# Nanobody variants against an actinomycete acyl carrier protein

The target is an acyl carrier protein from Actinomycetes: MNTPWDSRFEALVMRHVELGRDGGLRPDDDLLSHGLDSIAIVELVVSLEETYGIEIPDERLSQQSFTTPGVLWSVVSGLLRPETSREGVA

The starting nanobody, numbered sequentially along its chain, is: QVQLVESGGGLVQAGGSLRLSCAASGFVSSIRLMAWFRRAPGKEREFVAAINTRYDMTFYTDSVKGRFTISRDHAKNTVSLQMNSLRPEDTAVYYCAAVAVRRVGGRKVLIDYWGQGTRVTVSA

Computed backbone of the complex, before any changes:
Amino acid sequence: MNTPWDSRFEALVMRHVELGRDGGLRPDDDLLSHGLDSIAIVELVVSLEETYGIEIPDERLSQQSFTTPGVLWSVVSGLLRPETSREGVA
Amino acid sequence: QVQLVESGGGLVQAGGSLRLSCAASGFVSSIRLMAWFRRAPGKEREFVAAINTRYDMTFYTDSVKGRFTISRDHAKNTVSLQMNSLRPEDTAVYYCAAVAVRRVGGRKVLIDYWGQGTRVTVSA
């Protein structure tokens, strides 16, 4: 399946949900109905921040952010900064 | 460290209400989640409700949905549990918990803190 994320994102999300099927994470999977509870959300956010080297501001997160992998990835990817990883940083 | 102190427990008749409070002190800026758990006699501690810091998200176990409301007073670093339509099966010691994120050795880790508990008894 061609997804917008790499295997790291998929592995982190899959750790916290029970989809009840084989196959990979899909952009429209319903995360909250498949086990993503309050503690899992804290763990997932911390793991994403550490994995991608980002700090997610509180205003970028809401209950809507955790409904599907597609929405969550848009939050994470919107914080990835090619300039912060610039070649030849002065 | 984080310290949690619960209050508001007591005896109430079925159908009544109680409001529990939990005051957090110490390194409160590290807290990401505050929650209530309860332990009924002869049972394991179970999740009741949680609220994420600064997120617009609350969570409830099914048996309390519609009856309990968790809320947070940001100015006082307190979390409250409003318990309405109480039933005898809600009888338990209620514990406040916090999940904090701390950096240890350059890595973020989650640390749990627990209060001492406050007793709630619901008589038939």

All structures here are computed, so every effect on binding is a prediction rather than a measurement.

## 1. R102L and L110I

This variant is predicted to bind more loosely than the starting design, which remains the current lead. Both replacements sit in CDR3, where L110 rests against target V42 and E43 and R102 has no steady partner. Isoleucine branches closer to the backbone and may fit that helix less well, but the variant cannot be placed reliably enough to tell.

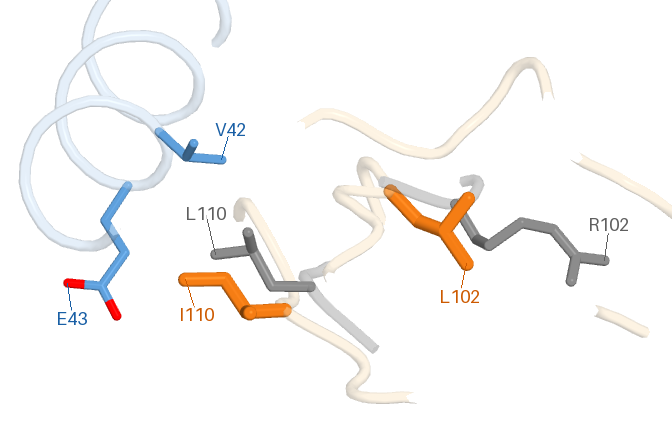
L110I and R102L, laid onto the earlier pose near target V42 and E43, with old side chains gray, new ones orange and target residues blue. Here and below, any dashes link polar atoms that lie close in one sampled model; only those that persist from model to model count as bonds in the text.

## 2. F59N and K108Y

With F59N and K108Y, predicted binding comes out weaker than for the current lead. In CDR2, F59 covers target D37, S38 and I41, while K108 in CDR3 forms salt bridges with target E49 and E55. The new contacts are uncertain, and losing either the ring at 59 or the charge at 108 could be responsible.

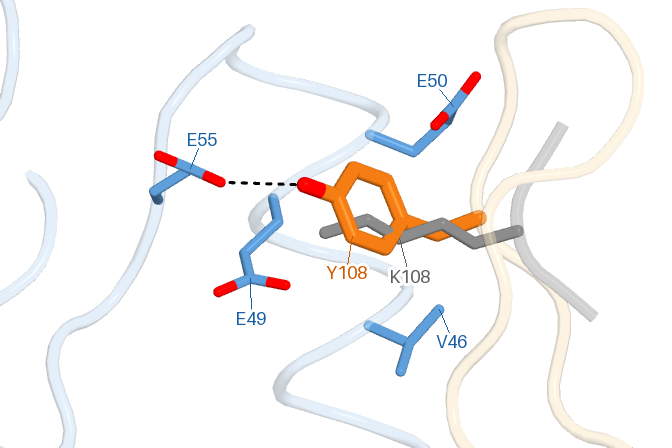
K108Y with target V46, E49, E50 and E55.

## 3. L33I and R107N

The thing to know about this pair is that it is predicted to weaken the interaction greatly. L33 in CDR1 nestles against target S38, I39 and V42, whereas R107 in CDR3 only grazes target E50. That makes the leucine the more natural suspect, though no dependable pose emerges to confirm it.

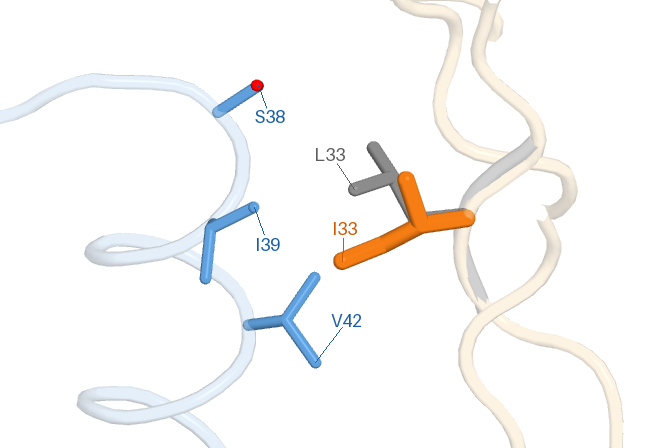
L33I, laid onto the earlier pose, with target S38, I39 and V42.

## 4. L33I and L110F

Expected affinity declines steeply from the current lead. Both original leucines meet target V42, and the variant has no well-defined binding position. Since the replacements are hydrophobic too, I infer that this patch is sensitive to side-chain shape.

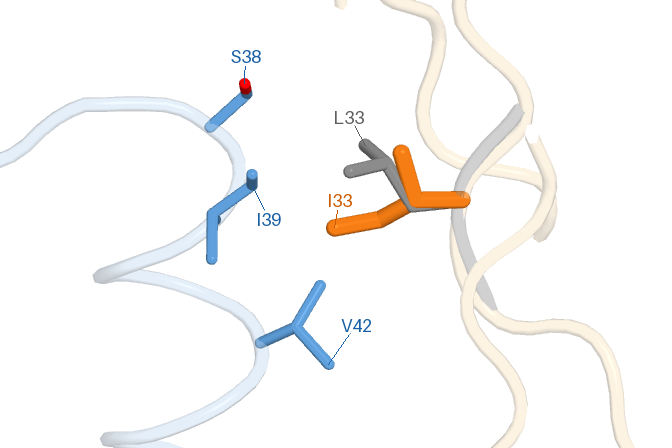
L33I beside target S38, I39 and V42, superposed on the earlier pose.

## 5. M57Y and K108W

This binder is expected to be far looser than the current lead. M57 in CDR2 lies among target I41, S62, Q63 and F66, where a rigid ring may fit less easily than methionine. Tryptophan at 108 also cannot keep the lysine's salt bridges. Where either ring would settle is unclear.

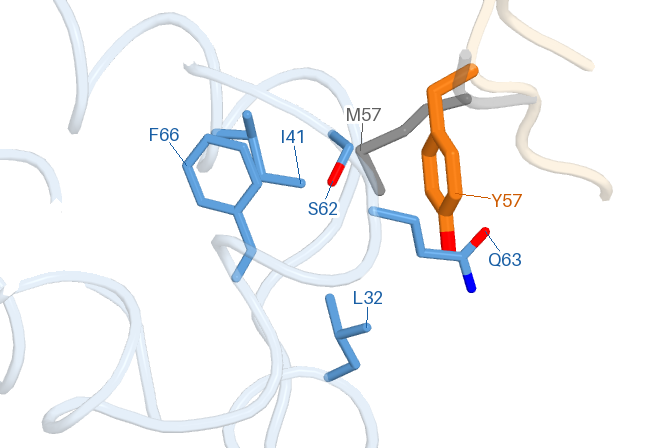
M57Y, laid onto the earlier pose, with target L32, I41, S62, Q63 and F66.

## 6. M57I and F59V

With M57I and F59V, modelled binding comes out weaker. Both original side chains touch target I41, and their shorter, beta-branched replacements may struggle to reach it. The pose is too uncertain to check that idea.

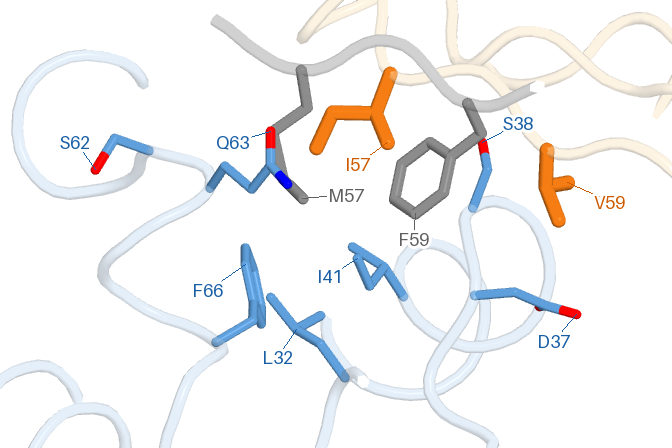
M57I and F59V with target residues including D37, S38, I41 and F66.

## 7. R32P and Y55W

These replacements are predicted to weaken the interaction sharply. In the current lead, R32 in CDR1 leans on target V42, and Y55 in CDR2 on target L61. Proline could distort its loop and tryptophan needs more room, but without a trustworthy pose neither can be singled out.

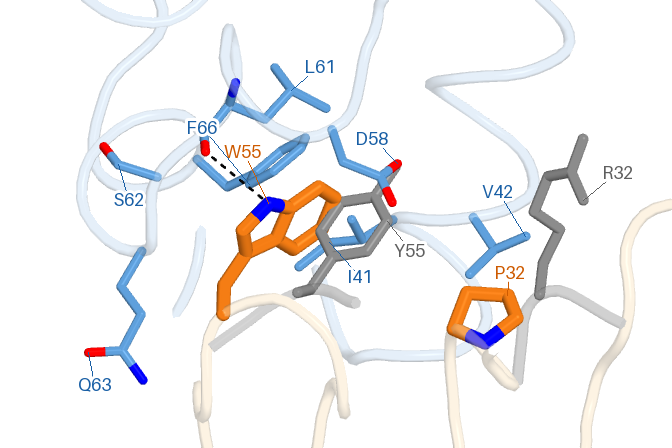
Y55W and R32P with target residues including I41, V42, L61 and F66.

## 8. R32K and R107W

Predicted affinity shows a large decline from the current lead. Lysine keeps the charge of R32 but may not reproduce its fit against target V42. Tryptophan puts a bulky neutral ring where R107 brushed target E50. The complex is poorly defined, and those modest original contacts do not explain so large a loss.

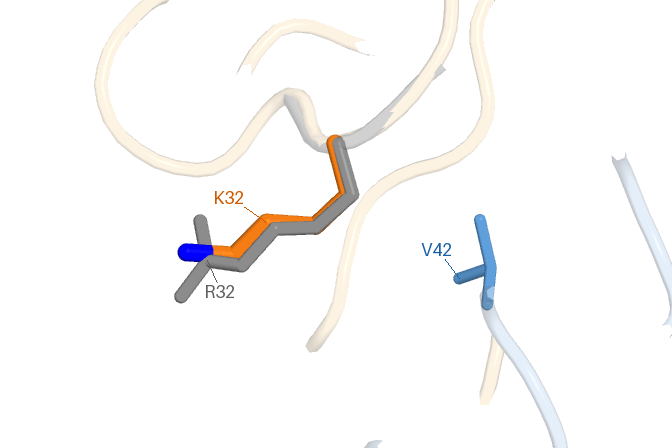
R32K, laid onto the earlier pose, with target V42.

## 9. D56G and R102L

This variant is predicted to be on par with the current lead and is not carried forward. Neither position 56 in CDR2 nor 102 in CDR3 holds a steady contact, before or after. The apparent tolerance of R102L suggests that L110I was the trouble in the first variant.

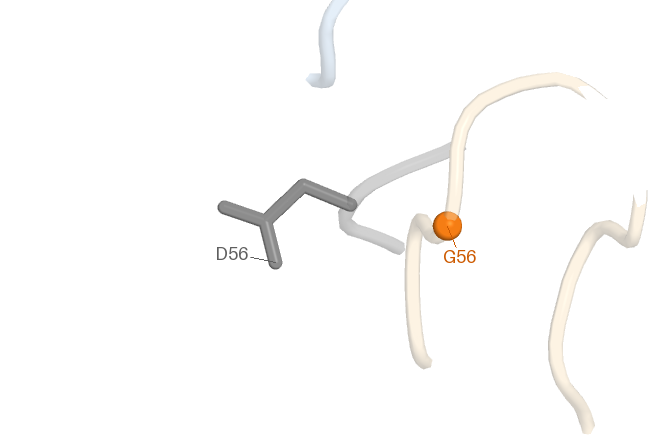
D56G, with no target residue close enough to draw.

## 10. L33F and R103G

With L33F and R103G, computed binding comes out much weaker. Glycine removes the CDR3 side chain that formed salt bridges with target E50 and E55, while phenylalanine may crowd the leucine's seat on target S38, I39 and V42. No reliable arrangement is found for the variant.

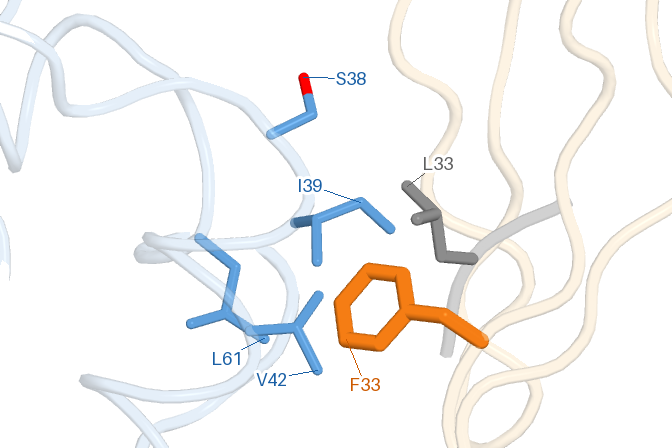
L33F with target S38, I39, V42 and L61.

## 11. L33F and R103K

This pairing, too, is predicted to weaken the interaction greatly, and its pose is again unsettled. Keeping a positive charge at 103, near target E50 and E55, therefore brings no rescue. Either phenylalanine at 33 is poorly tolerated, or lysine cannot stand in for arginine, or both.

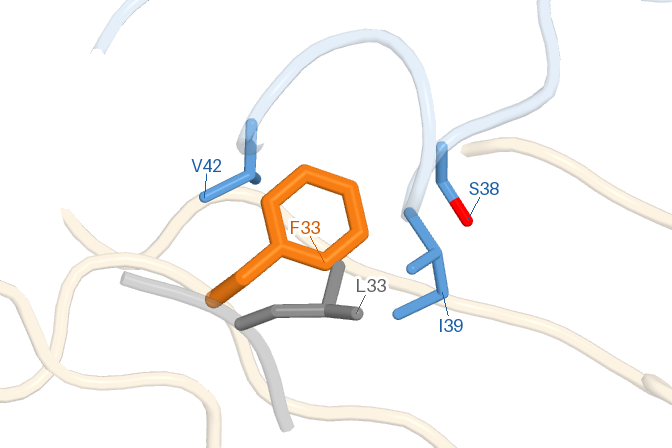
L33F beside target S38, I39 and V42.

## 12. V99A and K108E

Expected affinity falls far below that of the current lead. V99 in CDR3 only skims target V42, whereas K108E puts a negative charge where lysine paired with target E49 and E55. Repulsion is a plausible explanation, although the new contacts cannot be read with confidence.

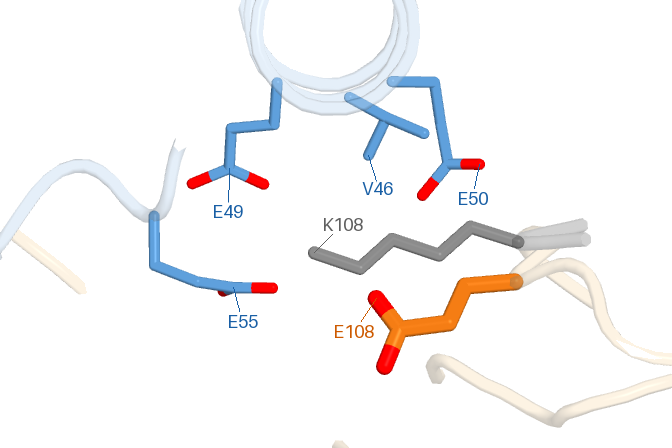
K108E, laid onto the earlier pose, with target V46, E49, E50 and E55.

## 13. F59T and K108Y

This binder is expected to be far looser, so the starting design is still the current lead. It gives up the ring over target D37, S38 and I41 and the charge facing target E49 and E55, and finds no convincing pose. It differs from variant 2 only at 59, and its larger loss hints that asparagine suits that site better than threonine.

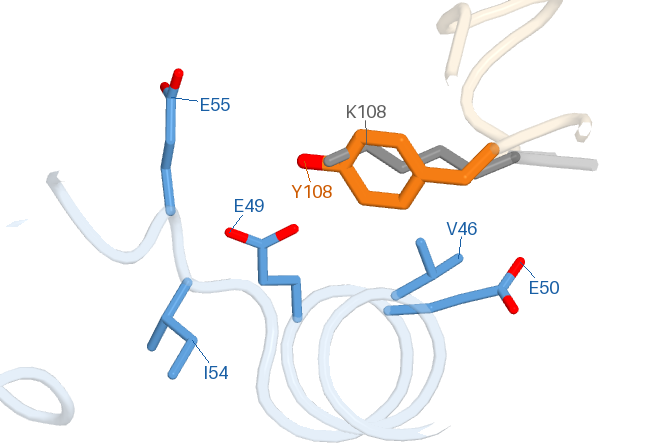
K108Y with target V46, E49, E50, I54 and E55.

## 14. F59N and V99L

With F59N and V99L, predicted binding comes out stronger, and this variant becomes the current lead. N59 stays against target D37 and S38 and hydrogen-bonds to both the backbone and side chain of S38, which phenylalanine could not do. L99 makes only a glancing contact with target I39.

Elsewhere, binder F47 gains target I39, while M57 loses target F66 and V101 loses target V46. The hydrogen bonds are an attractive explanation, though V99L may contribute. In hindsight, K108Y looks like the liability in variant 2.

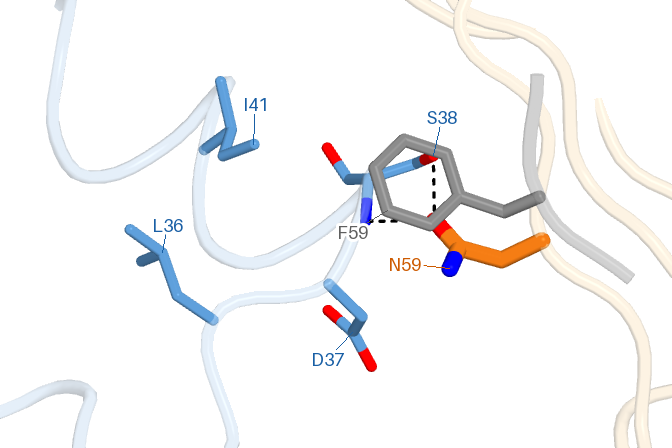
F59N with target L36, D37, S38 and I41.

## 15. R54T and Y55W

The thing to know about R54T with Y55W is that it is predicted to strengthen the interaction, and both are carried forward. In CDR2, R54 had a salt bridge to target D58 and a hydrogen bond to the backbone of target I56, whereas threonine sits against target L61. Tryptophan keeps the tyrosine's contact with L61 and extends over target I41, S62, Q63 and F66. Binder M57 also picks up target S38.

Broader coverage of this partly hydrophobic surface may outweigh the lost polar contacts. The setback in variant 7 could thus reflect R32P, or a need for a smaller neighbor beside tryptophan.

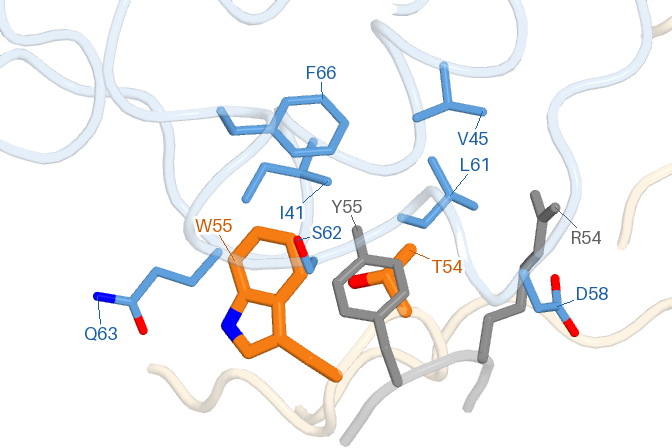
Y55W and R54T with target residues including I41, D58, L61 and F66.

## 16. N59T and K108H

Predicted affinity declines, and the current lead stands. T59 preserves the hydrogen bonds to target S38 but no longer packs against it. H108 hydrogen-bonds to target E50, yet lacks the lysine's salt bridges to target E49 and E55 and its contact with V46. A mostly neutral histidine seems a poor match for this acidic patch, although threonine may share the blame.

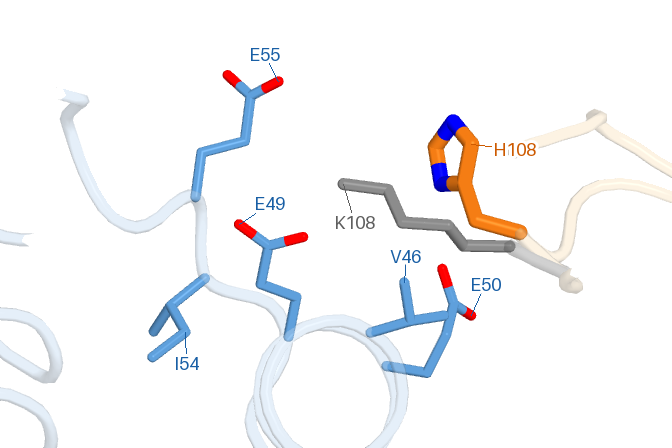
K108H with target V46, E49, E50, I54 and E55.

## 17. W55I and V109I

This variant is predicted to bind more tightly and takes over as the current lead. I55 retains target I41, L61, S62 and F66, giving up Q63. Binder M57 trades target S38 for target L32 and Q63, and T54 gains target D58, so the smaller residue may let CDR2 settle more snugly.

In CDR3, the faint contact of V109 with target V46 disappears with isoleucine, and K108 loses V46 as well. The contacts point toward W55I, but an indirect effect of V109I remains possible.

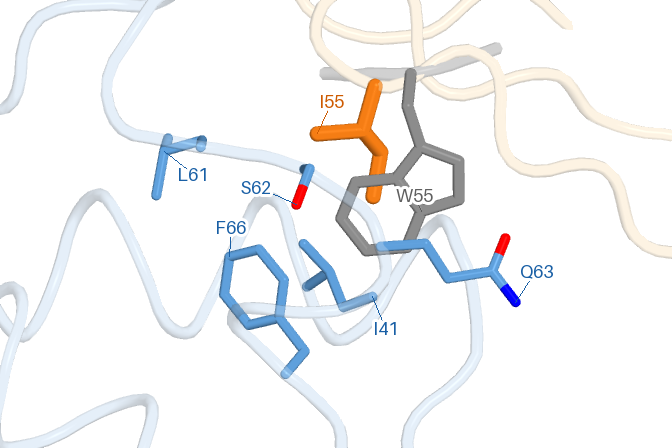
W55I with target I41, L61, S62, Q63 and F66.

## 18. I55W and R103K

With I55W and R103K, modelled binding comes out weaker, and neither is kept. Tryptophan regains target Q63, but the contacts just acquired by binder T54 and M57 vanish, supporting the idea that bulk at 55 costs its neighbors. K103 also fails to hold the arginine's salt bridge to target E55, so either replacement could account for the decline.

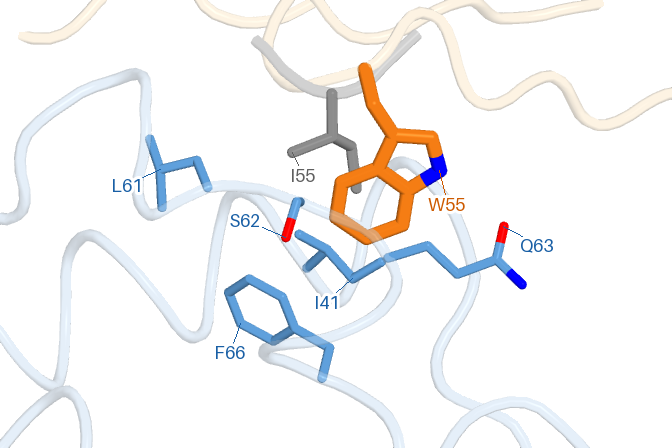
I55W with target I41, L61, S62, Q63 and F66.

## 19. T54Y and L99F

This pair is predicted to weaken the interaction and is dropped. Y54 keeps target L61 and reaches V42 and V45, but loses D58. L99 rests on target V42 in the current lead, whereas F99 finds no steady partner.

Nearby, binder N52 shifts its packing from target S38 to V42, I55 swaps target I41 for Q63, and M57 loses Q63. R103 gains a salt bridge to target E50, but on balance the larger rings seem to disturb the fit.

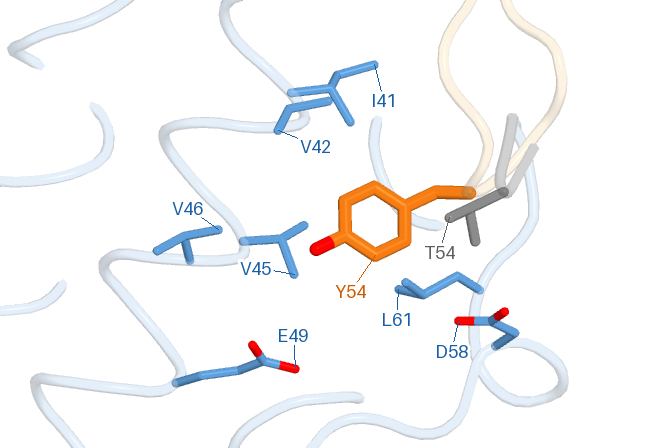
T54Y with target residues including V42, V45, D58 and L61.

## What the predictions favor

The best design is variant 17, which carries R54T, Y55I, F59N, V99L and V109I. Its interface is modelled with confidence, and it is predicted to bind far better than the start.

Its sequence is: QVQLVESGGGLVQAGGSLRLSCAASGFVSSIRLMAWFRRAPGKEREFVAAINTTIDMTNYTDSVKGRFTISRDHAKNTVSLQMNSLRPEDTAVYYCAALAVRRVGGRKILIDYWGQGTRVTVSA

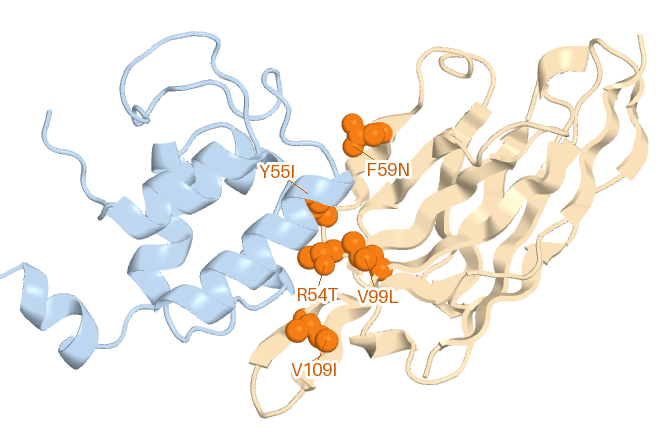
The whole final complex, with the target pale blue, the binder pale orange and side chains that differ from the start as orange spheres.

The predictions favor a binder that covers the target helix around I39 and V42 with aliphatic side chains, here leucines at 33, 99 and 110, with R32 alongside. In CDR2, they favor compact T54 and I55 beside a flexible M57, together covering target I41, L61 and F66. Target S38 calls for small hydrogen-bonding partners, supplied by binder N52 and N59. The target's acidic E49, E50 and E55 call for long, positively charged side chains, supplied by R103 and K108.

The changes to avoid are removing or reversing the charge at 108, shortening R103, replacing R32, reshaping L33 or L110, and adding aromatic bulk at 54, 57 or 99. Because every variant paired its replacements, these preferences for individual positions remain inferences.